User: My target is a DNA ligase from an Actinomycetes bacterium, possibly just one domain, and my binder is an antibody Fv. How does the starting design sit on it?

Target: MTEDKPAHEGEQLFTGLTFVLTGTLVDMTRADATALIEALGGKVSGSVSKKTSYVVAGAEAGSKLEKARQLGVAILTEDQFKELAKK

Starting design: VH: QVQLVQSGAEVKKPGASVKVSCKASGYSVIFYRISWVRQAPGQGIEWMGWIMMYNGQTNYAQKVQGRVTMTTDRSTSTAYMDLRSLRSDDTAVYYCARDLLITDPGLPGLTALLVWGQGTTVTVSS VL: DVVMTQSPLSLPVTLGQPASISCRSSQSVLADDGDNYLNWFQQRPGQSPRRLIYKASNRSSGVPDRFSGSGSGTDFTLKISRVEAEDVGFYYCMQDLYATPTFGGGTKVEIK

A model of the two together, with the target as the first chain:
Amino acid sequence: MTEDKPAHEGEQLFTGLTFVLTGTLVDMTRADATALIEALGGKVSGSVSKKTSYVVAGAEAGSKLEKARQLGVAILTEDQFKELAKK
Amino acid sequence: QVQLVQSGAEVKKPGASVKVSCKASGYSVIFYRISWVRQAPGQGIEWMGWIMMYNGQTNYAQKVQGRVTMTTDRSTSTAYMDLRSLRSDDTAVYYCARDLLITDPGLPGLTALLVWGQGTTVTVSS
Amino acid sequence: DVVMTQSPLSLPVTLGQPASISCRSSQSVLADDGDNYLNWFQQRPGQSPRRLIYKASNRSSGVPDRFSGSGSGTDFTLKISRVEAEDVGFYYCMQDLYATPTFGGGTKVEIK
């Protein structure tokens, strides 16, 4: 098992990434964000863990942000998430 | 080759600042963090903080909070660590290392601190 | 911050003999996902640290199988089944479960 195996040709933008959505997004619903993440090969989880790549925080985000800080998980604003998804 | 290359050694006086660079190559930097650690002569390893290459979000160790600024330049794939108000006890080798943030789209699953820079010696003396 | 305590601080060994290094954390590093976020690093004289073991028991790529890690929760062990001359140096445990990663104080392995 190699930790540094390079990406296979044709892998999607979010392959291997896990997102947690929290709070209220302005420009899309959580369902829309989930569909976008999955279309790009990523996964959405209901809870924050060490395996979480990003927490996407909308308005009035709550306890999931606290868990993200505790575990050192990266936090994206909605605008940052949208910019990342366009890559 | 996945590689982190750091800037050269620095000699500084107390009260000055130092800025160490860490240039990444061989992988997509926007999906990773760069951690900075240091090791004083004859001492163990101390984590200083990390920076997300994508958006510049940082997390600093409390011991250096207020004196450290980490920045990135995505166009050159380079992370920077700026430590101000230097003291003699900041004399150390400073390392950057690729940090666990994500399962890399090209490098599945196992990325925390596997790749290290060569180190930058910073000497703070009168 | 989670305090990582290593023992022994100095470990003189005879070539070809086993070595064992202990690491204890002040808080559990066993995550809700079932993984222990405990790593072992080797630092040979004059070199950058090299990760040997991640998630308590997994060898990093290129690490010889004479290195093994074990333990869970707060108590962890790195073993070298047969020490070789190239194994001289410092060994550090490190937890990265929490936002502030912390390292143990190190164990110097030397040939007696």
């Amino acid at each position: 098992m190699t930790e540094d195996k390079p990406a296979h040709e044709g892998e999607q933008l979010f392959t291997g990434l896990t997102f947690v959505l929290t709070g209220t997004l302005v420009d899309m619903t959580r369902a829309d964000a989930t569909a976008l993440i999955e279309a790009l090969g990523g996964k959405v989880s209901g809870s924050v863990s060490k395996k979480t790549s990003y927490v996407v925080a909308g308005a009035e985000a709550g306890s999931k942000l606290e868990k993200a800080r505790q575990l050192g998980v990266a936090i994206l604003t909605e605008d940052q998430f949208k910019e990342l998804a366009k890559k | 080759q996945v590689q982190l290359v750091q800037s050269g050694a620095e000699v500084k006086k107390p009260g000055a600042s130092v800025k160490v660079s860490c240039k990444a190559s061989g992988y997509s930097v926007i999906f990773y963090r760069i951690s900075w650690v240091r090791q004083a002569p004859g001492q163990g390893i101390e984590w200083m903080g990390w920076i997300m290459m994508y958006n510049g979000q940082t997390n600093y160790a409390q011991k250096v909070q207020g004196r450290v600024t980490m920045t990135t330049d995505r166009s050159t794939s380079t992370a920077y660590m700026d430590l101000r108000s230097l003291r003699s006890d900041d004399t150390a080798v400073y390392y950057c290392a690729r940090d666990l943030l994500i399962t890399d789209p090209g490098l599945p699953g196992l990325t925390a601190l596997l790749v290290w820079g060569q180190g930058t010696t910073v000497t703070v003396s009168s | 911050d989670v305090v990582m305590t290593q023992s022994p601080l100095s470990l003189p060994v005879t070539l070809g003999q086993p070595a064992s290094i202990s690491c204890r954390s002040s808080q559990s590093v066993l995550a809700d996902d079932g993984d222990n976020y405990l790593n072992w690093f080797q630092q040979r004289p004059g070199q950058s640290p090299r990760r040997l073991i991640y998630k308590a028991s997994n060898r990093s790529s290129g690490v010889p199988d004479r290195f093994s890690g074990s333990g869970s929760g707060t108590d962890f062990t790195l073993k070298i089944s047969r020490v070789e001359a190239e194994d001289v140096g410092f060994y550090y445990c490190m937890q990265d479960l929490y936002a502030t990663p912390t390292f143990g104080g190190g164990t110097k392995v030397e040939i007696k």

Model: It has no reliably predicted placement. All structures and outcomes here are computed, and none are measured. HC and LC mark the binder's heavy and light chains, each numbered sequentially.

User: Do HC I102V, LC Y98V and LC A99Y together leave binding unchanged?

Model: No, predicted binding goes down. They shorten a CDR-H3 side chain and move an aromatic ring along CDR-L3, but neither design settles well enough for contacts to explain the loss.

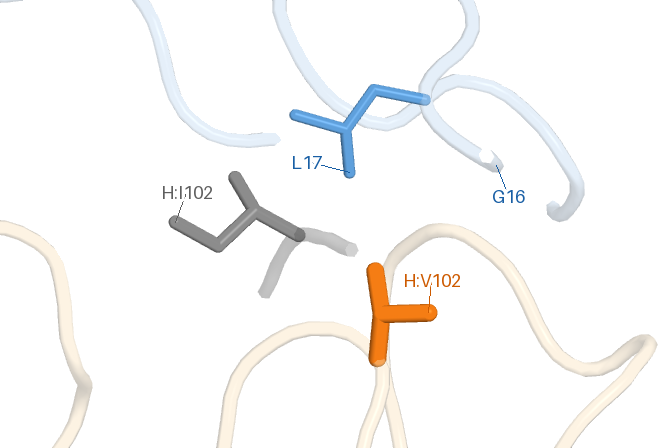
HC I102V near target Gly16 and Leu17, with the old binder overlaid on the new pose, the old side chain gray, the new orange and the target blue. Throughout, dashed lines are the polar contacts of just the one model drawn; only those that persist from model to model count as bonds in the text.

User: Does the variant with HC G106S, LC D35W and LC Y37W bind more tightly than the start?

Model: No, less tightly in the prediction. CDR-H3 loses a flexible glycine and CDR-L1 gains two bulky rings. Placement stays uncertain, so the cause is unclear.

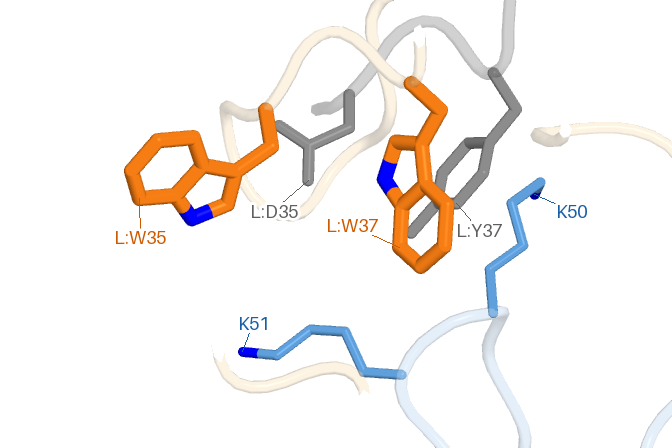
LC Y37W and D35W beside target Lys50 and Lys51.

User: Does LC Y37Q strengthen or weaken the complex?

Model: It weakens the modelled complex. A flexible amide replaces a CDR-L1 ring, with no dependable contacts to interpret.

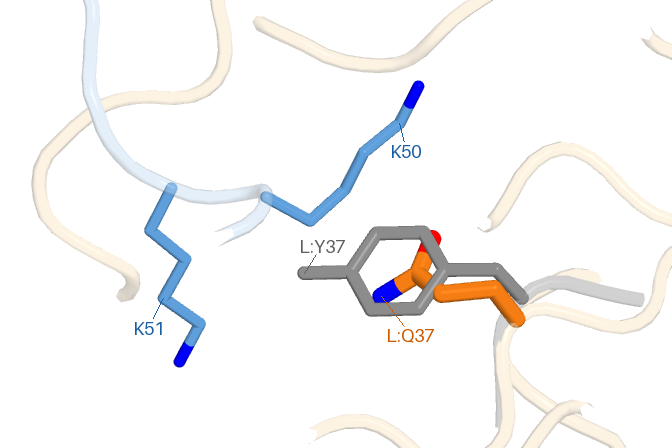
LC Y37Q beside target Lys50 and Lys51.

User: Would LC R59P strengthen the grip?

Model: No, predicted binding stays roughly where it was. The CDR-L2 proline only grazes target Glu3. The start remains the reference, the design each trial builds on.

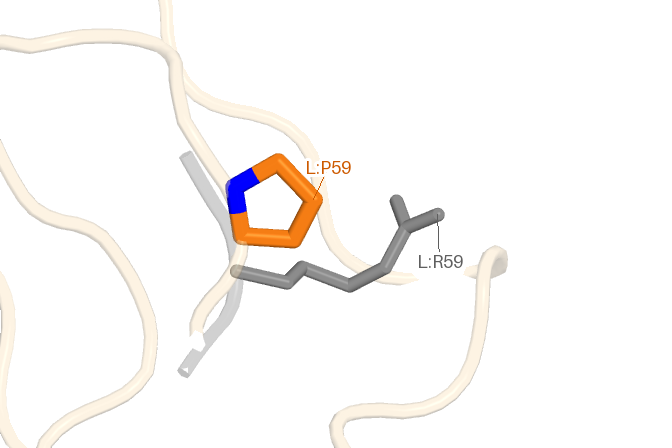
LC R59P, with no target residue close enough to draw.

User: Is HC L114G expected to enhance or reduce affinity?

Model: It is expected to enhance it, and this variant becomes the reference. The binder now has a defined placement, although this CDR-H3 glycine only brushes target Met1. Removing the leucine may let the loop settle differently.

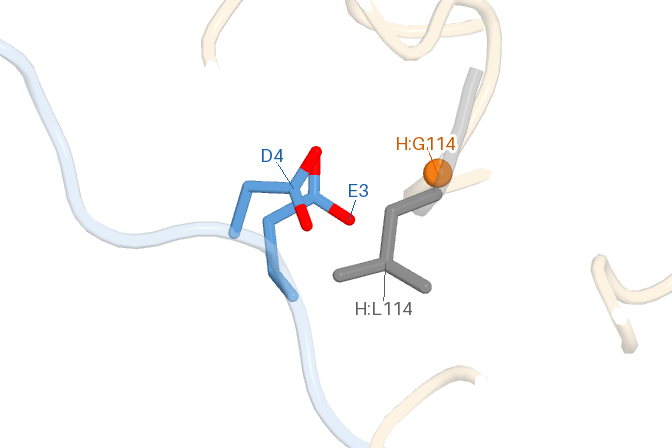
HC L114G near target Glu3 and Asp4.

User: How would you characterise the impact of LC D32W on the bound state?

Model: The modelled bound state is greatly destabilised. The CDR-L1 aspartate lightly touches target Lys67, whereas with tryptophan the binder has no reliable placement. A large neutral ring probably suits this lysine-rich patch poorly.

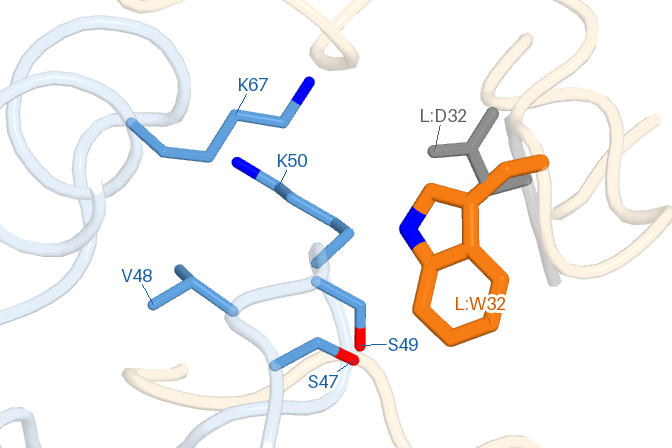
LC D32W overlaid on the earlier pose, near target Ser47, Val48, Ser49, Lys50 and Lys67.

User: Do HC F31N, L107E and P108E leave binding unchanged?

Model: Yes, predicted binding is about the same. In CDR-H1, HC Phe31 rests against target His8, Leu13, Leu17 and Leu84, while asparagine meets target Leu17 and Tyr54. The CDR-H3 glutamates make only glancing contacts. The pose shifts, with gains and losses that may offset each other.

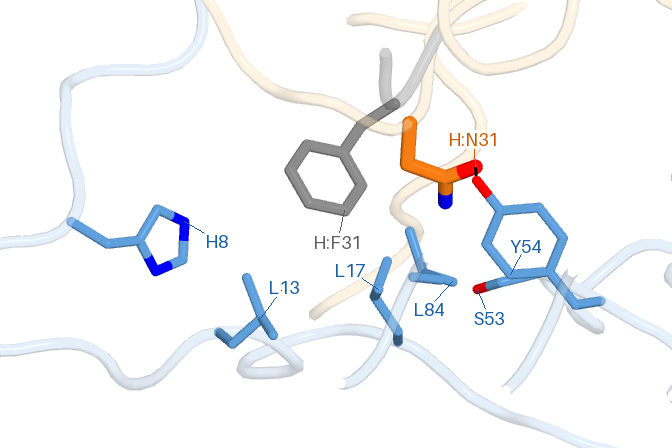
HC F31N among target His8, Leu13, Leu17, Tyr54 and Leu84.

User: With HC Gly114 present, does the LC Y37Q variant bind more tightly than the reference?

Model: No, it is predicted to bind less tightly. The tyrosine lies against target Lys50, and with glutamine the placement becomes uncertain. The ring may help seat this particular design.

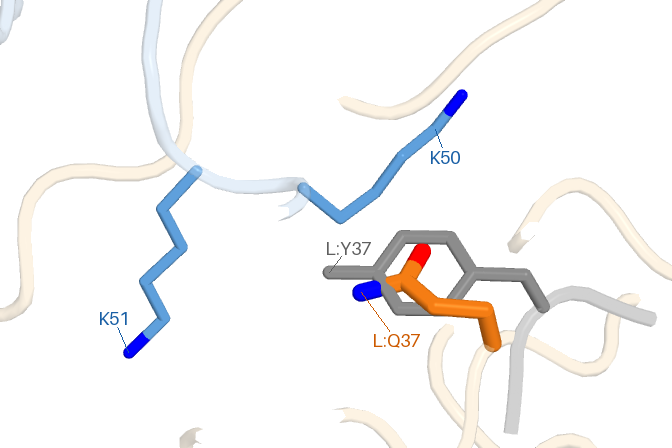
LC Y37Q near target Lys50 and Lys51.

User: Do HC Y32W, HC P108A and LC S61T strengthen or weaken the complex?

Model: They weaken the computed complex. In the reference, HC Tyr32 touches target Pro6, and LC Ser61 in CDR-L2 hydrogen-bonds to target Thr2. The variant docks unreliably, and no single change can be blamed.

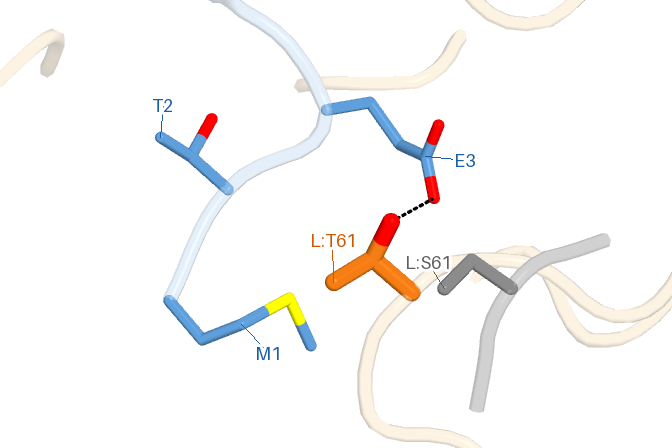
LC S61T beside target Met1, Thr2 and Glu3.

User: Would HC F31K strengthen the grip?

Model: Yes, predicted binding strengthens greatly, making this the reference. Lysine gives up most of phenylalanine's packing, but keeps target Leu17 and hydrogen-bonds to the target Thr15 backbone. Neighbouring HC Ile30 gains target Leu13 and Phe14, though HC Asn55 loses target Gln80. Lysine's long stem and charged tip may combine packing with a polar reach that asparagine lacks.

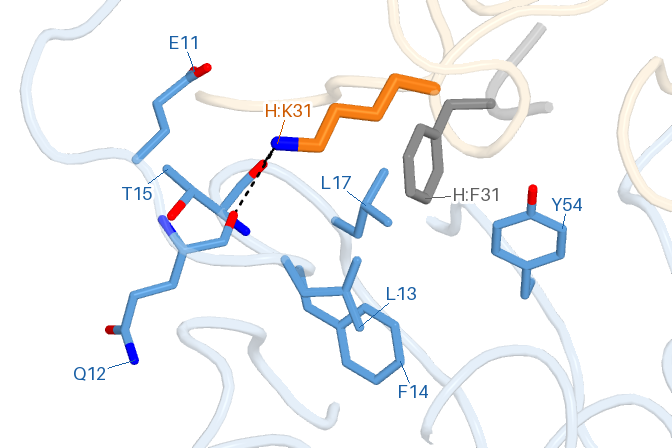
HC F31K among target Glu11, Leu13, Phe14, Thr15 and Leu17.

User: Is LC D32Y expected to enhance or reduce affinity?

Model: It is expected to reduce it. The aspartate now forms a salt bridge with target Lys67, which tyrosine merely skims. A new hydrogen bond from HC Thr103 to target Thr18 apparently cannot compensate. As with tryptophan, both added bulk and lost charge may matter.

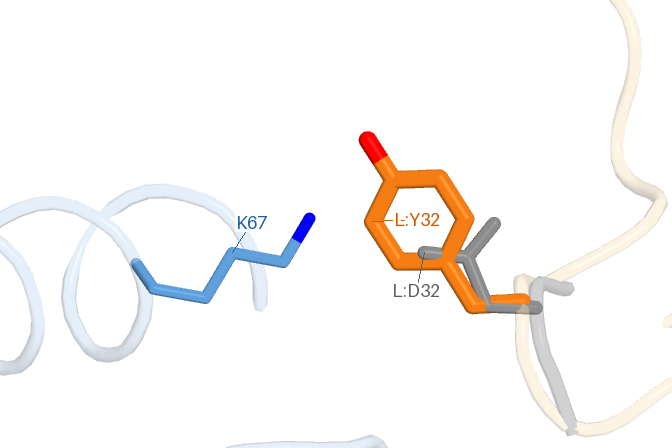
LC D32Y beside target Lys67.

User: How does HC P108E alone affect the bound state?

Model: The predicted bound state is essentially unaltered. Proline grazes target Glu3 and glutamate grazes target Lys51, so neither seems to contribute much.

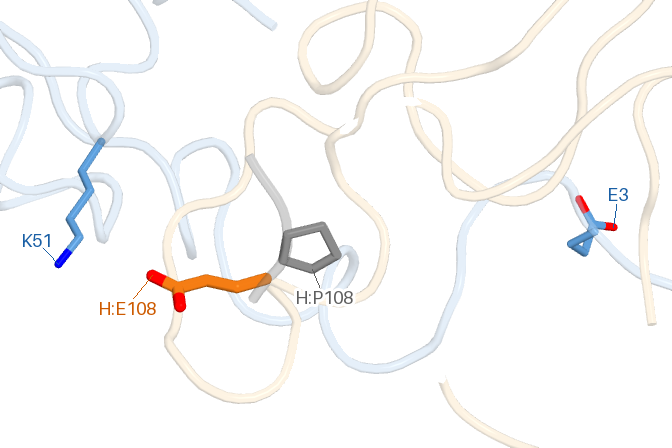
HC P108E with target Glu3 and Lys51.

User: Does HC G109D leave binding unchanged?

Model: Yes, computed binding hardly moves. Neither residue at this CDR-H3 position keeps a consistent contact with the target, so the added charge has no evident partner.

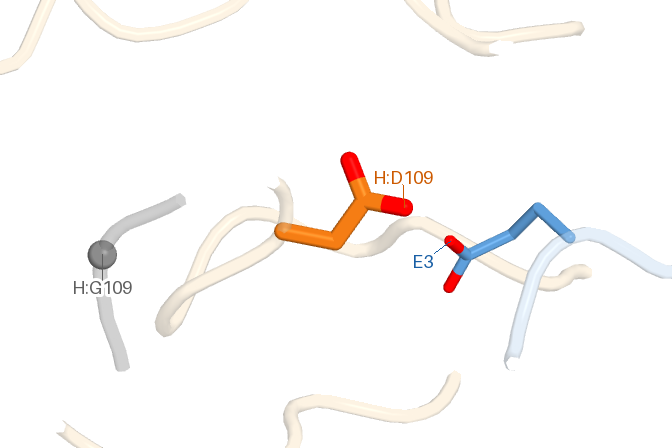
HC G109D near target Glu3, with the old binder overlaid on the new pose.

User: Does the variant with HC R33K, HC P108E and LC D96N bind more tightly than the reference?

Model: Yes, more tightly in the prediction, and all three changes carry forward. HC Lys33 in CDR-H1 loses arginine's hydrogen bond to the target Gly72 backbone, and HC Glu108 has no lasting contact. LC Asn96 in CDR-L3 keeps aspartate's backbone hydrogen bond to target Lys50. Elsewhere, HC Lys31 gains a salt bridge with target Glu11. The benefit may therefore be indirect, and no one change can take the credit.

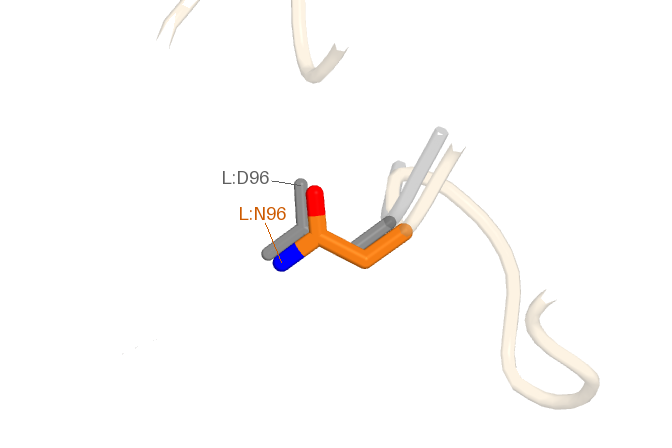
LC D96N, with no target residue near enough to draw.

User: Do HC Y54M, HC L101Y and LC Y98P strengthen or weaken the complex?

Model: They sharply weaken the modelled complex. HC Tyr54 in CDR-H2 nestles against target Leu76, Gln80 and Leu84, hydrogen-bonding to target Glu83 and nearby backbone. Methionine keeps only the Leu84 packing. HC Tyr101 loses leucine's backbone hydrogen bond to target Ser53, and HC Ile30 loses much of its packing, while LC position 98 stays peripheral. Losing the CDR-H2 ring and hydroxyl is a plausible cause, but this trial does not isolate it.

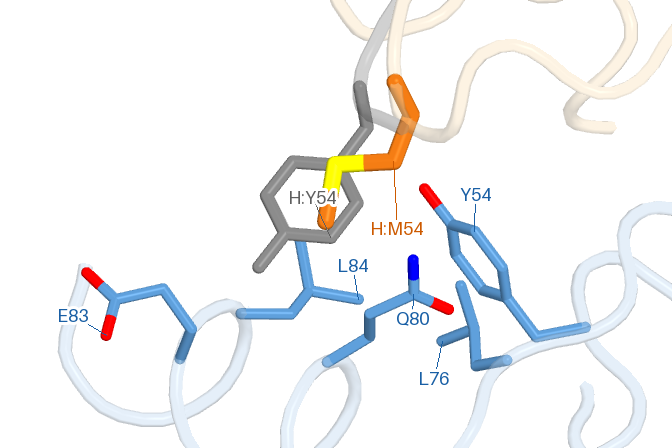
HC Y54M among target Tyr54, Leu76, Gln80, Glu83 and Leu84.

User: Would LC L97Y strengthen the grip?

Model: No, predicted binding stays about level. In CDR-L3, tyrosine keeps leucine's contact with target Lys50, adds a backbone hydrogen bond to it and reaches target Leu71. However, LC Asp32 loses its salt bridge, perhaps cancelling the gain.

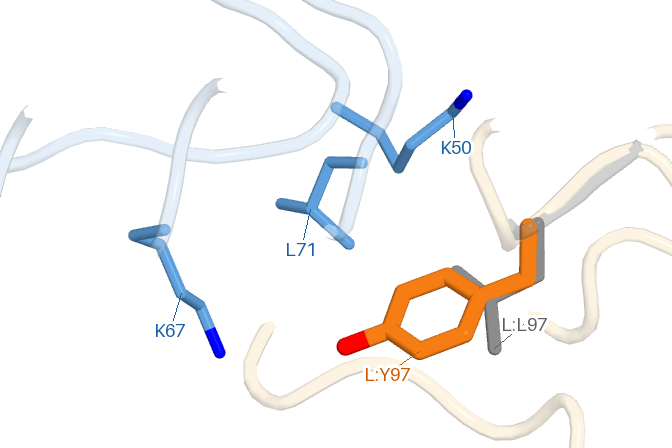
LC L97Y with target Lys50, Lys67 and Leu71.

User: Is LC L97M expected to enhance or reduce affinity?

Model: It is expected to do neither. Methionine leans on target Lys50 as leucine does, suggesting that either nonpolar side chain serves.

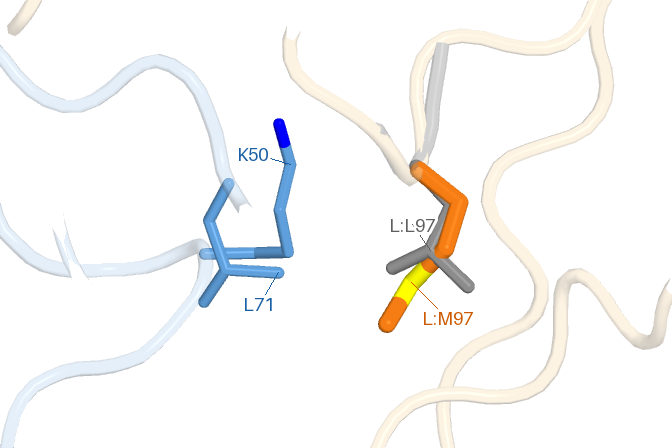
LC L97M with target Lys50 and Leu71.

User: What is the impact of LC Y37P on the bound state?

Model: The computed bound state is about as stable, so the reference stays. Packing on target Lys50 is lost, but LC Asp33 gains a salt bridge with target Lys51, and LC Lys55 no longer sits near that like charge. These may compensate. Despite the glutamine results, the ring appears dispensable in this background.

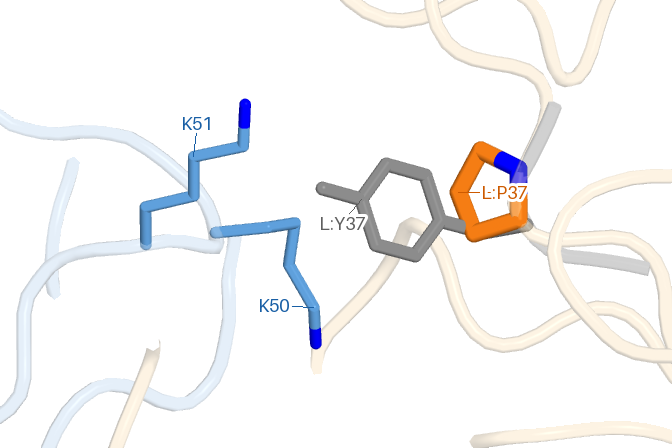
LC Y37P beside target Lys50 and Lys51.

User: Which design is best overall?

Model: The one carrying HC F31K, R33K, P108E and L114G with LC D96N. Its predicted binding is far better than the start's, and its interface is confidently modelled.

Final design: VH: QVQLVQSGAEVKKPGASVKVSCKASGYSVIKYKISWVRQAPGQGIEWMGWIMMYNGQTNYAQKVQGRVTMTTDRSTSTAYMDLRSLRSDDTAVYYCARDLLITDPGLEGLTALGVWGQGTTVTVSS VL: DVVMTQSPLSLPVTLGQPASISCRSSQSVLADDGDNYLNWFQQRPGQSPRRLIYKASNRSSGVPDRFSGSGSGTDFTLKISRVEAEDVGFYYCMQNLYATPTFGGGTKVEIK

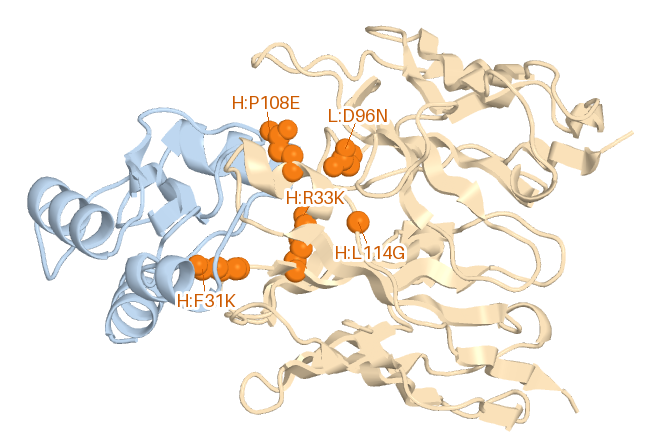
The final complex, with the target pale blue, the binder pale orange and side chains that differ from the start as orange spheres.

User: What does this target want from a binder?

Model: The predictions favor nonpolar packing bordered by complementary charges. HC Ile30 covers target Leu13, Phe14, Leu17 and Leu84, while a long, positive side chain at HC 31 reaches target Glu11 and the Thr15 backbone. HC Tyr54 supplies a ring and hydrogen bonds around target Gln80 to Leu84, and HC Leu101 fits against target Ser53 and Tyr54. Glycine is favored over leucine at HC 114, probably for loop shape.

Small acidic side chains meet the target's lysines: LC Asp32 pairs with Lys67, LC Asp35 with Lys51 and HC Asp104 with Lys43, though only the first is tested alone.

The predictions disfavor aromatics at LC 32, glutamine at LC 37, and the combined replacement of HC Tyr54, HC Leu101 and LC Tyr98. The single changes at HC 108, HC 109 and LC 97 are tolerated but bring no predicted gain.